Minibinder variants against a DUF371 domain-containing protein

The target was a DUF371 domain-containing protein from Nitrososphaerota.

Target sequence: MLTEEIQFCGHKNIRSLHTRTIEITKDPNLTLNGDCIIGVSATKSCSDLTSAMKNKIRRNRSIVEIDLIVEPFSIKIHGIGNDNLLLTHLHDIVLRKSNFICDRTLCLSCNVSAIQIPRKMIDLLKDPSKQGLLVIGVE

Starting binder sequence: NEIERRFDEAVAEIERQKARFAANPQVVDELEDLIGEVEQIEQFAQQGGSPPAFGRELLTDLNQYAQQFPVLRAAIEPVKRVVRRAFLGQ

Modelled complex:
Amino acid sequence: MLTEEIQFCGHKNIRSLHTRTIEITKDPNLTLNGDCIIGVSATKSCSDLTSAMKNKIRRNRSIVEIDLIVEPFSIKIHGIGNDNLLLTHLHDIVLRKSNFICDRTLCLSCNVSAIQIPRKMIDLLKDPSKQGLLVIGVE
Amino acid sequence: NEIERRFDEAVAEIERQKARFAANPQVVDELEDLIGEVEQIEQFAQQGGSPPAFGRELLTDLNQYAQQFPVLRAAIEPVKRVVRRAFLGQ
């Protein structure tokens, strides 16, 4: 299994209420309109993933396992890759329950969206000094 | 502010289309995804930039949605018109 880690920071305006997606962004700013964003100031975007990771995700039906870690809590998210994924966005990564592909899309058919993340994890992320970790794994 | 108002107009039209197609869960779910996408573009707009550039980015996304989900075409057309008017002055 190939893995890649992305660190991000909390933000006071994180709401994590979107019913269809989860997002992290390199952008340090967040308004209350960003219901899908759970992390800011991320260390990597889609474009920053290694070529090896991008190649594995760009395979039809590849299983993408994602550990979302906000100490002391963690959850596991599952999605699928696709050979049409672009993985080119300079600032963002989006996990989607749908099959919509754009340059932000990391994986499709995810089992968890922002609203389903445990609120105790989201409450921790409302502190800008809190850090979270996204660990991407693909066989 | 003025950029927020333009994005609010786009979201409001998407909400109207969700109501229009309320009997079709696939259309409603995909339009909800689209609202998330519009809000993401708005986050970048808060850092500055030009309304026509954001309008063109929104139109690109709307065209991609209609291409990938043909059932959305009827819902997407009114949203495209609002974006052209609000962001491009058309």

All structures were predicted, and every binding outcome was inferred from them rather than measured.

Round 1 took the starting binder as the current lead and changed Gly36, which grazed the target's His18, to Thr. For predicted binding, the edit was harmful. The variant could not be placed reliably on the target, perhaps because this spot on helix 2 left little room for a side chain.

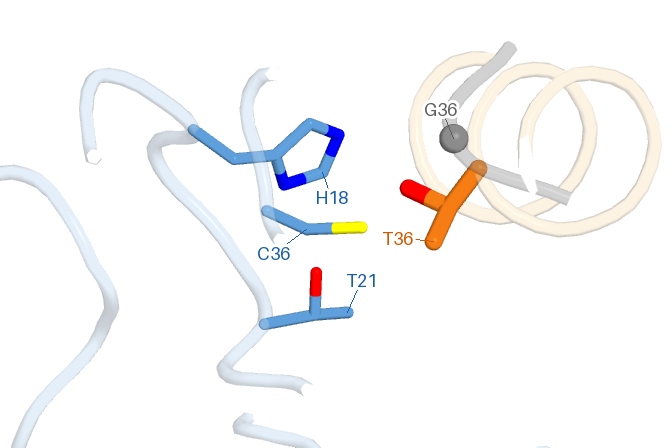
Gly36 to Thr, with the old residue in gray, the new in orange, and target His18, Thr21 and Cys36 in blue. The close-ups each come from a single predicted structure, whose polar contacts are dashed; the text follows the consensus of the predictions, so the two can differ.

Round 2 changed Gln68 to Thr on helix 3. The glutamine lay against the target's Phe100 and hydrogen-bonded to its Ile101 backbone. The edit pushed predicted binding sharply downward. No dependable pose emerged, and threonine was probably too short to reach that backbone.

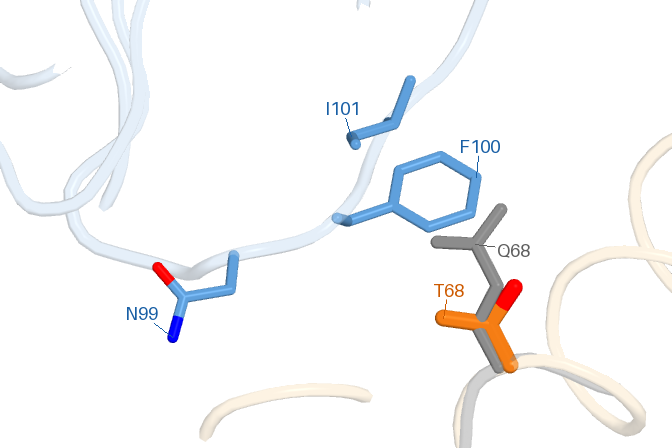
Gln68 to Thr, overlaid on the earlier pose beside target Phe100 and Ile101.

Round 3 combined Glu37 to Asp, Phe44 to Leu and Gln64 to Lys. Glu37 formed salt bridges with target Arg96 and Arg104, Phe44 touched target His89, His91 and Asp92, and Gln64 touched target Phe100. The edits were predicted to render the binder far less potent than the current lead. Its placement was uncertain, and no single edit could be blamed.

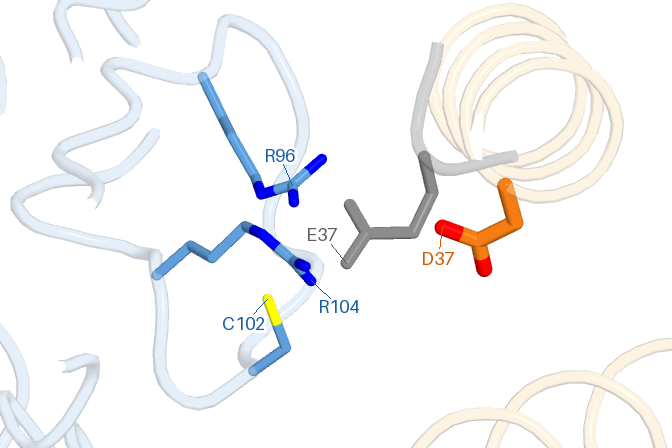
Glu37 to Asp, overlaid on the earlier pose beside target Arg96 and Arg104.

Round 4 changed Asp33 to Trp on helix 2. The aspartate formed a salt bridge with target Arg20 and a hydrogen bond with target Ser98. For modelled binding, this was very harmful. No convincing complex formed, plausibly because a bulky ring had replaced an acid facing a basic patch.

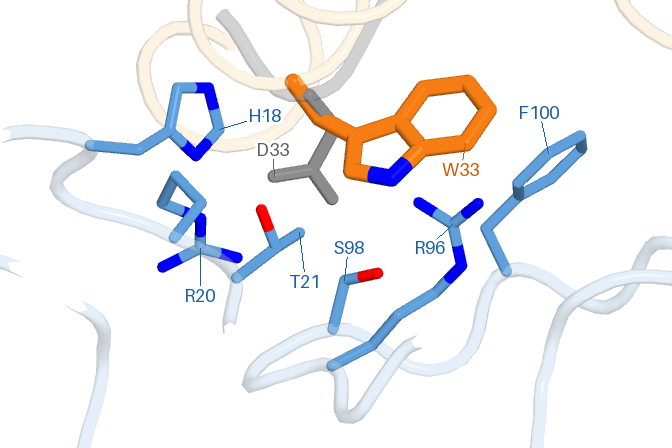
Asp33 to Trp, overlaid on the earlier pose beside target Arg20, Arg96 and Ser98.

Round 5 changed Glu39 to Arg on helix 2, where the glutamate sat near the target's similarly charged Asp35. Basically, the edit pushed predicted binding strongly upward, and the variant became the current lead. Arg39 rested against target Asn33, and binder Gln43 gained contact with target Gly34. Relief of charge repulsion and the added packing probably both helped.

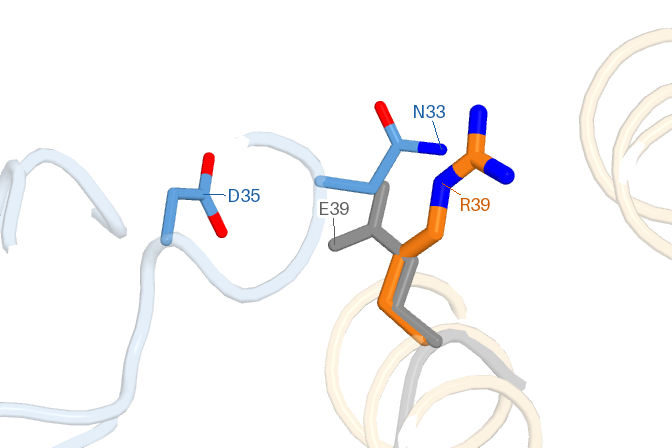
Glu39 to Arg, with target Asn33 and Asp35.

Round 6 changed Glu42, a helix 2 residue hydrogen-bonded to target Asn33, to Met. The binder was predicted to be much less potent than the current lead. Met42 touched Asn33 without that bond, and binder Arg39 lost its contact there. Binder Asp29 and Glu37 also lost contacts, although Gln47 gained a hydrogen bond to target Asn29. The target's Asn33 seemed to need a hydrogen-bond acceptor here.

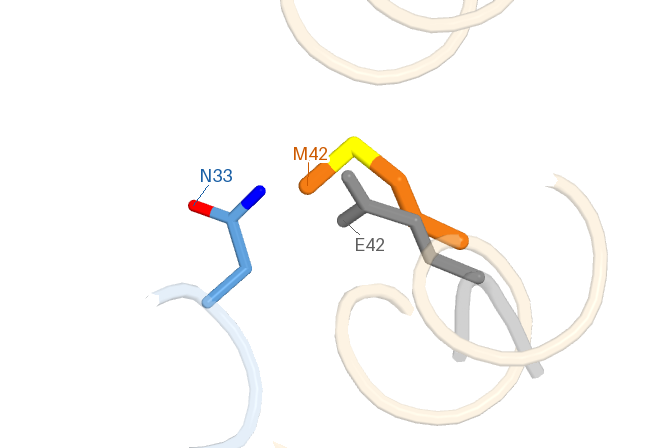
Glu42 to Met, with target Asn33.

Round 7 changed Asp33 to His. In the current lead, the aspartate touched the target's Arg20, paired with its Arg96 and hydrogen-bonded to its Ser98. For predicted binding, the edit was very harmful. The pose was unresolved, and the likely cause was again the missing negative charge.

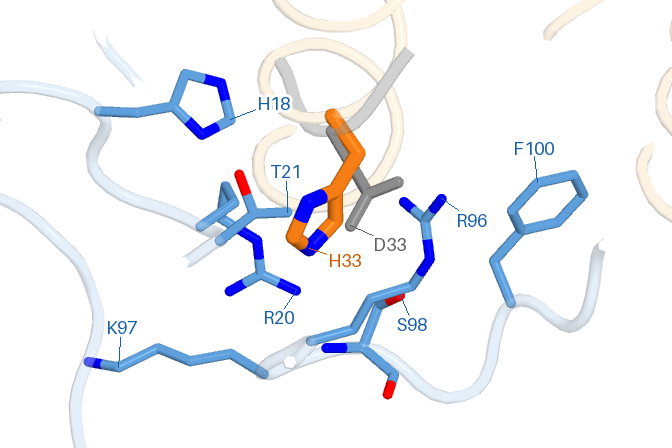
Asp33 to His, overlaid on the earlier pose beside target Arg20, Arg96 and Ser98.

Round 8 changed Gln43 to Leu on helix 2. The glutamine nestled against target Leu30, Gly34 and Ile37 and hydrogen-bonded to the backbone and side chain of target Thr31. The edit drove computed binding steeply downward. Leu43 touched all of these residues but made no hydrogen bonds, suggesting that packing could not substitute for the amide.

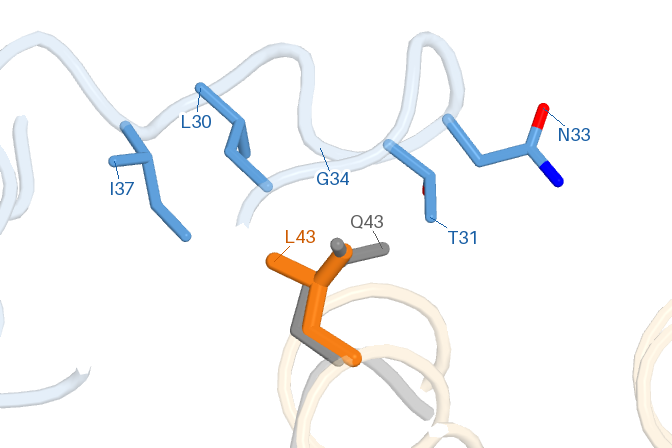
Gln43 to Leu, with target Leu30, Thr31, Gly34 and Ile37.

Round 9 combined Glu37 to Phe, Gln40 to Arg and Phe44 to Arg, all on helix 2. Glu37 paired with target Arg96 and Arg104, Gln40 hydrogen-bonded to target Glu23, and Phe44 touched target His91. The set left the binder far less potent in prediction than the current lead. Arg40 formed salt bridges with target Glu23, Asp27 and Asp92, but Phe37 hardly reached the target and Arg44 sat near its Arg104. Lost charge pairing and new repulsion could both have contributed, though the edits were not separated.

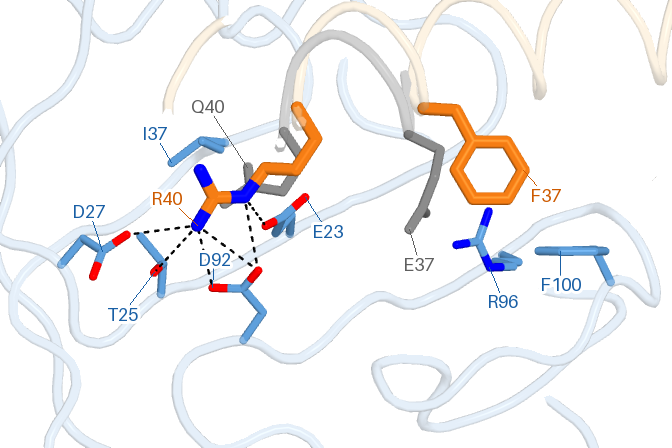
Gln40 to Arg and Glu37 to Phe, with target Glu23, Asp27, Asp92, Arg96 and Phe100.

Round 10 changed Glu32 to Asp on helix 2. The glutamate leaned on target Arg20 and made a backbone hydrogen bond to target His18. For modelled binding, the edit was severely harmful. No reliable placement was found. Since the charge was unchanged, side-chain length or aspartate's poorer fit to helices may have mattered.

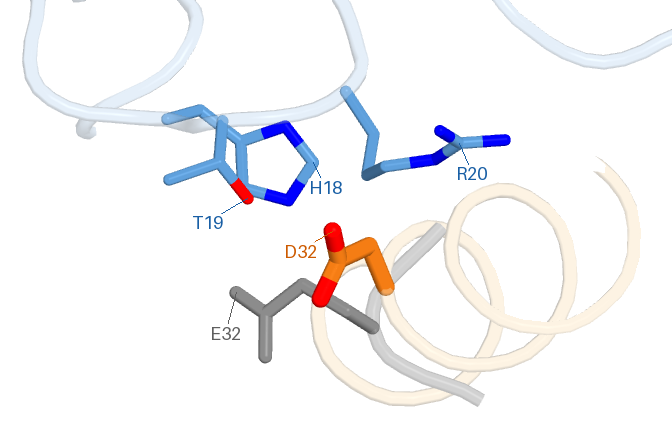
Glu32 to Asp, overlaid on the earlier pose beside target His18, Thr19 and Arg20.

Round 11 combined Asp33 to Thr, Arg39 to His and Gln43 to Glu. Asp33 engaged target Arg20, Arg96 and Ser98, Arg39 touched target Asn33, and Gln43 hydrogen-bonded to target Thr31. Together the edits pushed predicted binding far downward. Without a trustworthy pose, their separate effects could not be read.

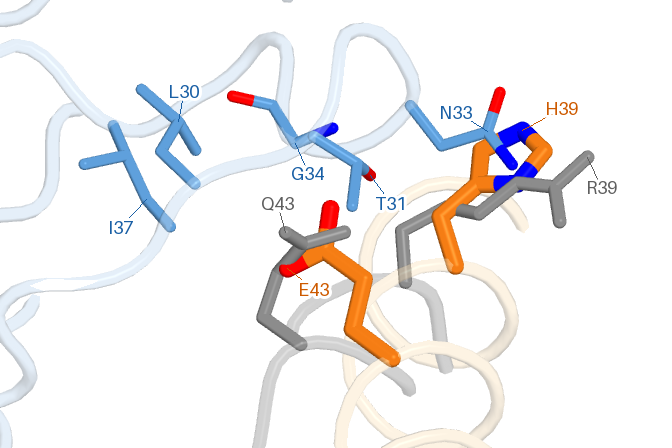
Gln43 to Glu and Arg39 to His, overlaid on the earlier pose beside target Thr31, Asn33 and Gly34.

Round 12 changed Glu37 to Asp alone, at the salt bridges to target Arg96 and Arg104. The edit was predicted to render the binder more potent than the current lead, and it was carried forward. Asp37 kept the same partners, so its contacts did not explain the gain. The result suggested that the loss in round 3 involved the other edits, although the background differed.

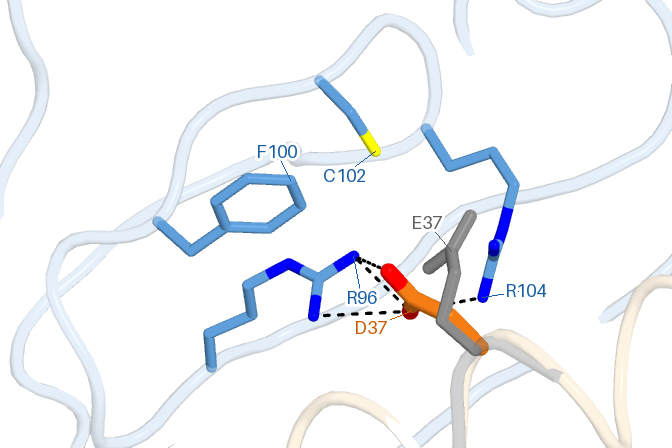
Glu37 to Asp, with target Arg96, Phe100, Cys102 and Arg104.

Round 13 changed Gln40, by then hydrogen-bonded to target Glu23 and Asp92, to Arg. For predicted binding, this was essentially inconsequential, and the current lead stayed. Arg40 formed salt bridges with target Glu23, Asp27 and Asp92 but approached the positive Arg104, while binder Gln43 lost contact with target Leu30 and Ile37. The gains and costs may have cancelled.

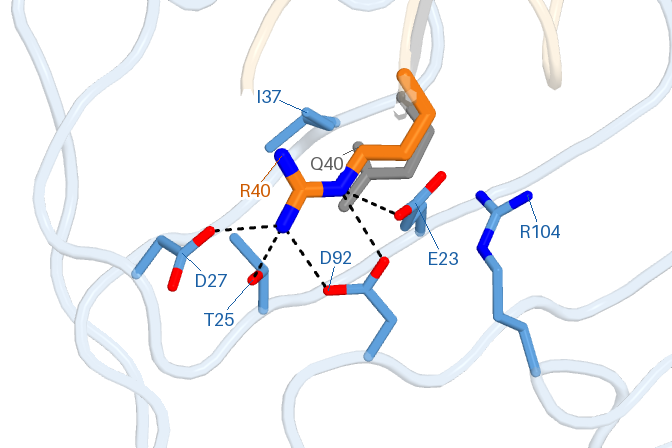
Gln40 to Arg, with target Glu23, Asp27, Asp92 and Arg104.

Round 14 changed Glu32, which contacted target His18 and Arg20, to Tyr. Basically, this sent modelled binding sharply downward. Tyr32 kept the backbone bond to His18 but not the packing against Arg20, and binder Gln46, Tyr65 and Gln68 lost contacts too. Taken with round 10, this suggested that glutamate's length and charge both suited the site.

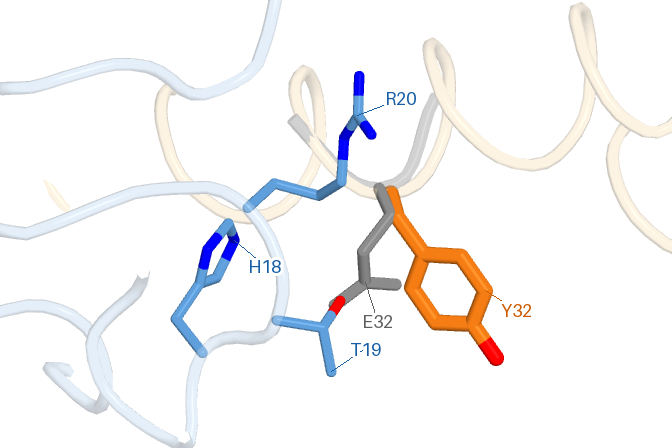
Glu32 to Tyr, with target His18, Thr19 and Arg20.

Round 15 changed Glu42, the hydrogen-bond partner of target Asn33, to Arg. The binder was computed to be far less potent than the current lead. Arg42 merely touched Asn33, and binder Gln43 left target Gly34, although Arg39 gained a salt bridge with target Asp35. Like methionine, arginine probably could not replace glutamate as an acceptor.

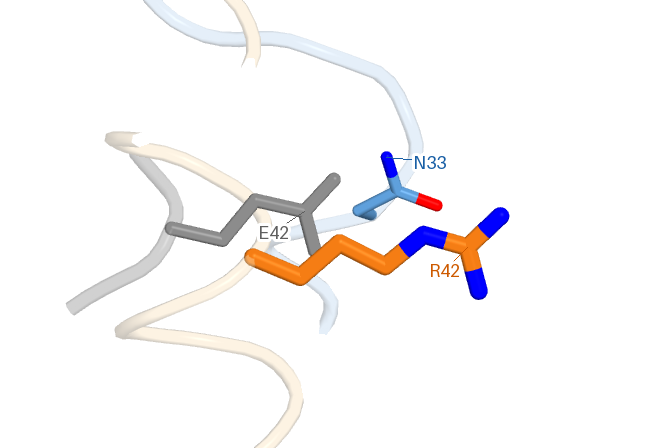
Glu42 to Arg, with target Asn33.

Round 16 changed Arg39, which lay against target Asn33, to Ser. For predicted binding, the edit was harmful. Ser39 hydrogen-bonded to the Asn33 backbone instead. Arginine therefore seemed to offer more than the absence of an acid, perhaps through its reach or its positive charge near target Asp35.

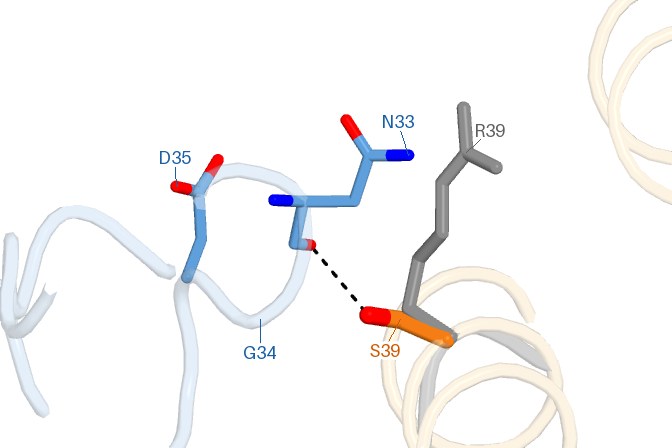
Arg39 to Ser, with target Asn33, Gly34 and Asp35.

Round 17 combined Glu30 to Leu, Asp33 to Glu and Gln40 to Arg. Glu30 skimmed target Arg20 and Ser98, Asp33 engaged both of those and Arg96, and Gln40 hydrogen-bonded to target Glu23 and Asp92. The edits pushed predicted binding upward, and all were kept. Leu30 made little contact. Glu33 paired with both target Arg20 and Arg96 and added a bond to the Ser98 backbone, while binder Asp29 gained a salt bridge to Arg20. Arg40 paired with target Glu23 and touched target Thr21, Cys36 and Val94, though it lay near the positive Arg96. The longer acid may have helped, but only the arginine had been tried alone, so the credit belonged to the set.

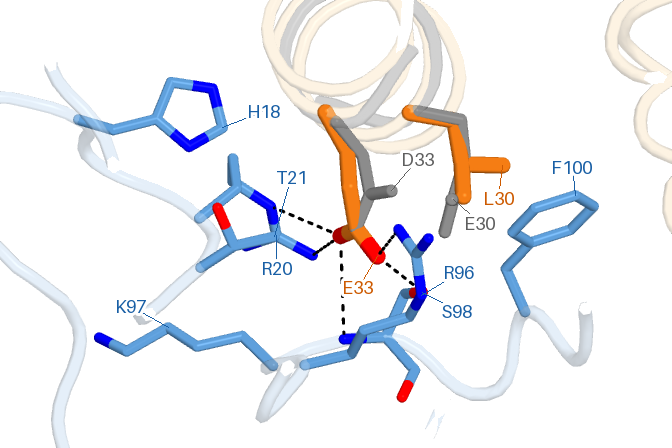
Asp33 to Glu and Glu30 to Leu, with target Arg20, Thr21, Arg96 and Ser98.

The round 17 variant was the best overall and was predicted to bind far better than the start. It carried Glu30 to Leu, Asp33 to Glu, Glu37 to Asp, Glu39 to Arg and Gln40 to Arg.

Final binder sequence: NEIERRFDEAVAEIERQKARFAANPQVVDLLEELIGDVRRIEQFAQQGGSPPAFGRELLTDLNQYAQQFPVLRAAIEPVKRVVRRAFLGQ

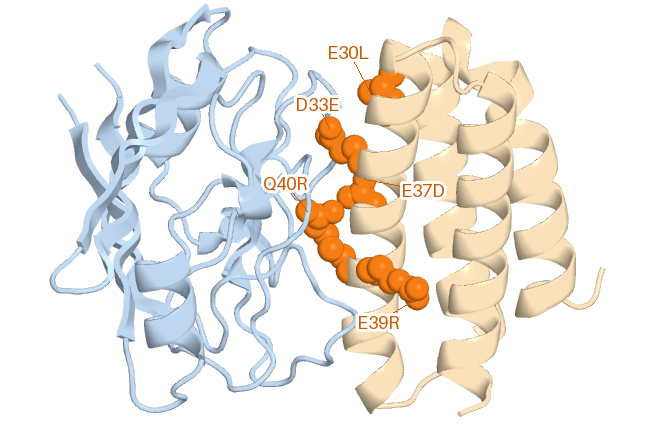
The final complex, with the target in pale blue, the binder in pale orange and side chains that differ from the start as orange spheres.

Overall, the predictions favored a polar helix 2 matched to the target's charges. They preferred acids at binder positions 33 and 37, facing the target's Arg20, Arg96 and Arg104 patch, with Asp ahead of Glu at 37. They also favored Glu32 against target Arg20, a small Gly36, Arg39 and Glu42 beside target Asn33, and the Gln43 amide at target Thr31. Binder position 40 accepted Gln or Arg opposite target Glu23. On and just beyond helix 3, binder Gln64, Tyr65, Gln68 and Phe69 gathered around target Phe100, with Gln68 also reaching the target's backbone. The predictions disfavored an acid at binder position 39, rings in place of the interface acids, shorter side chains at 32 or 68, and trading hydrogen bonds for packing alone at 42 or 43.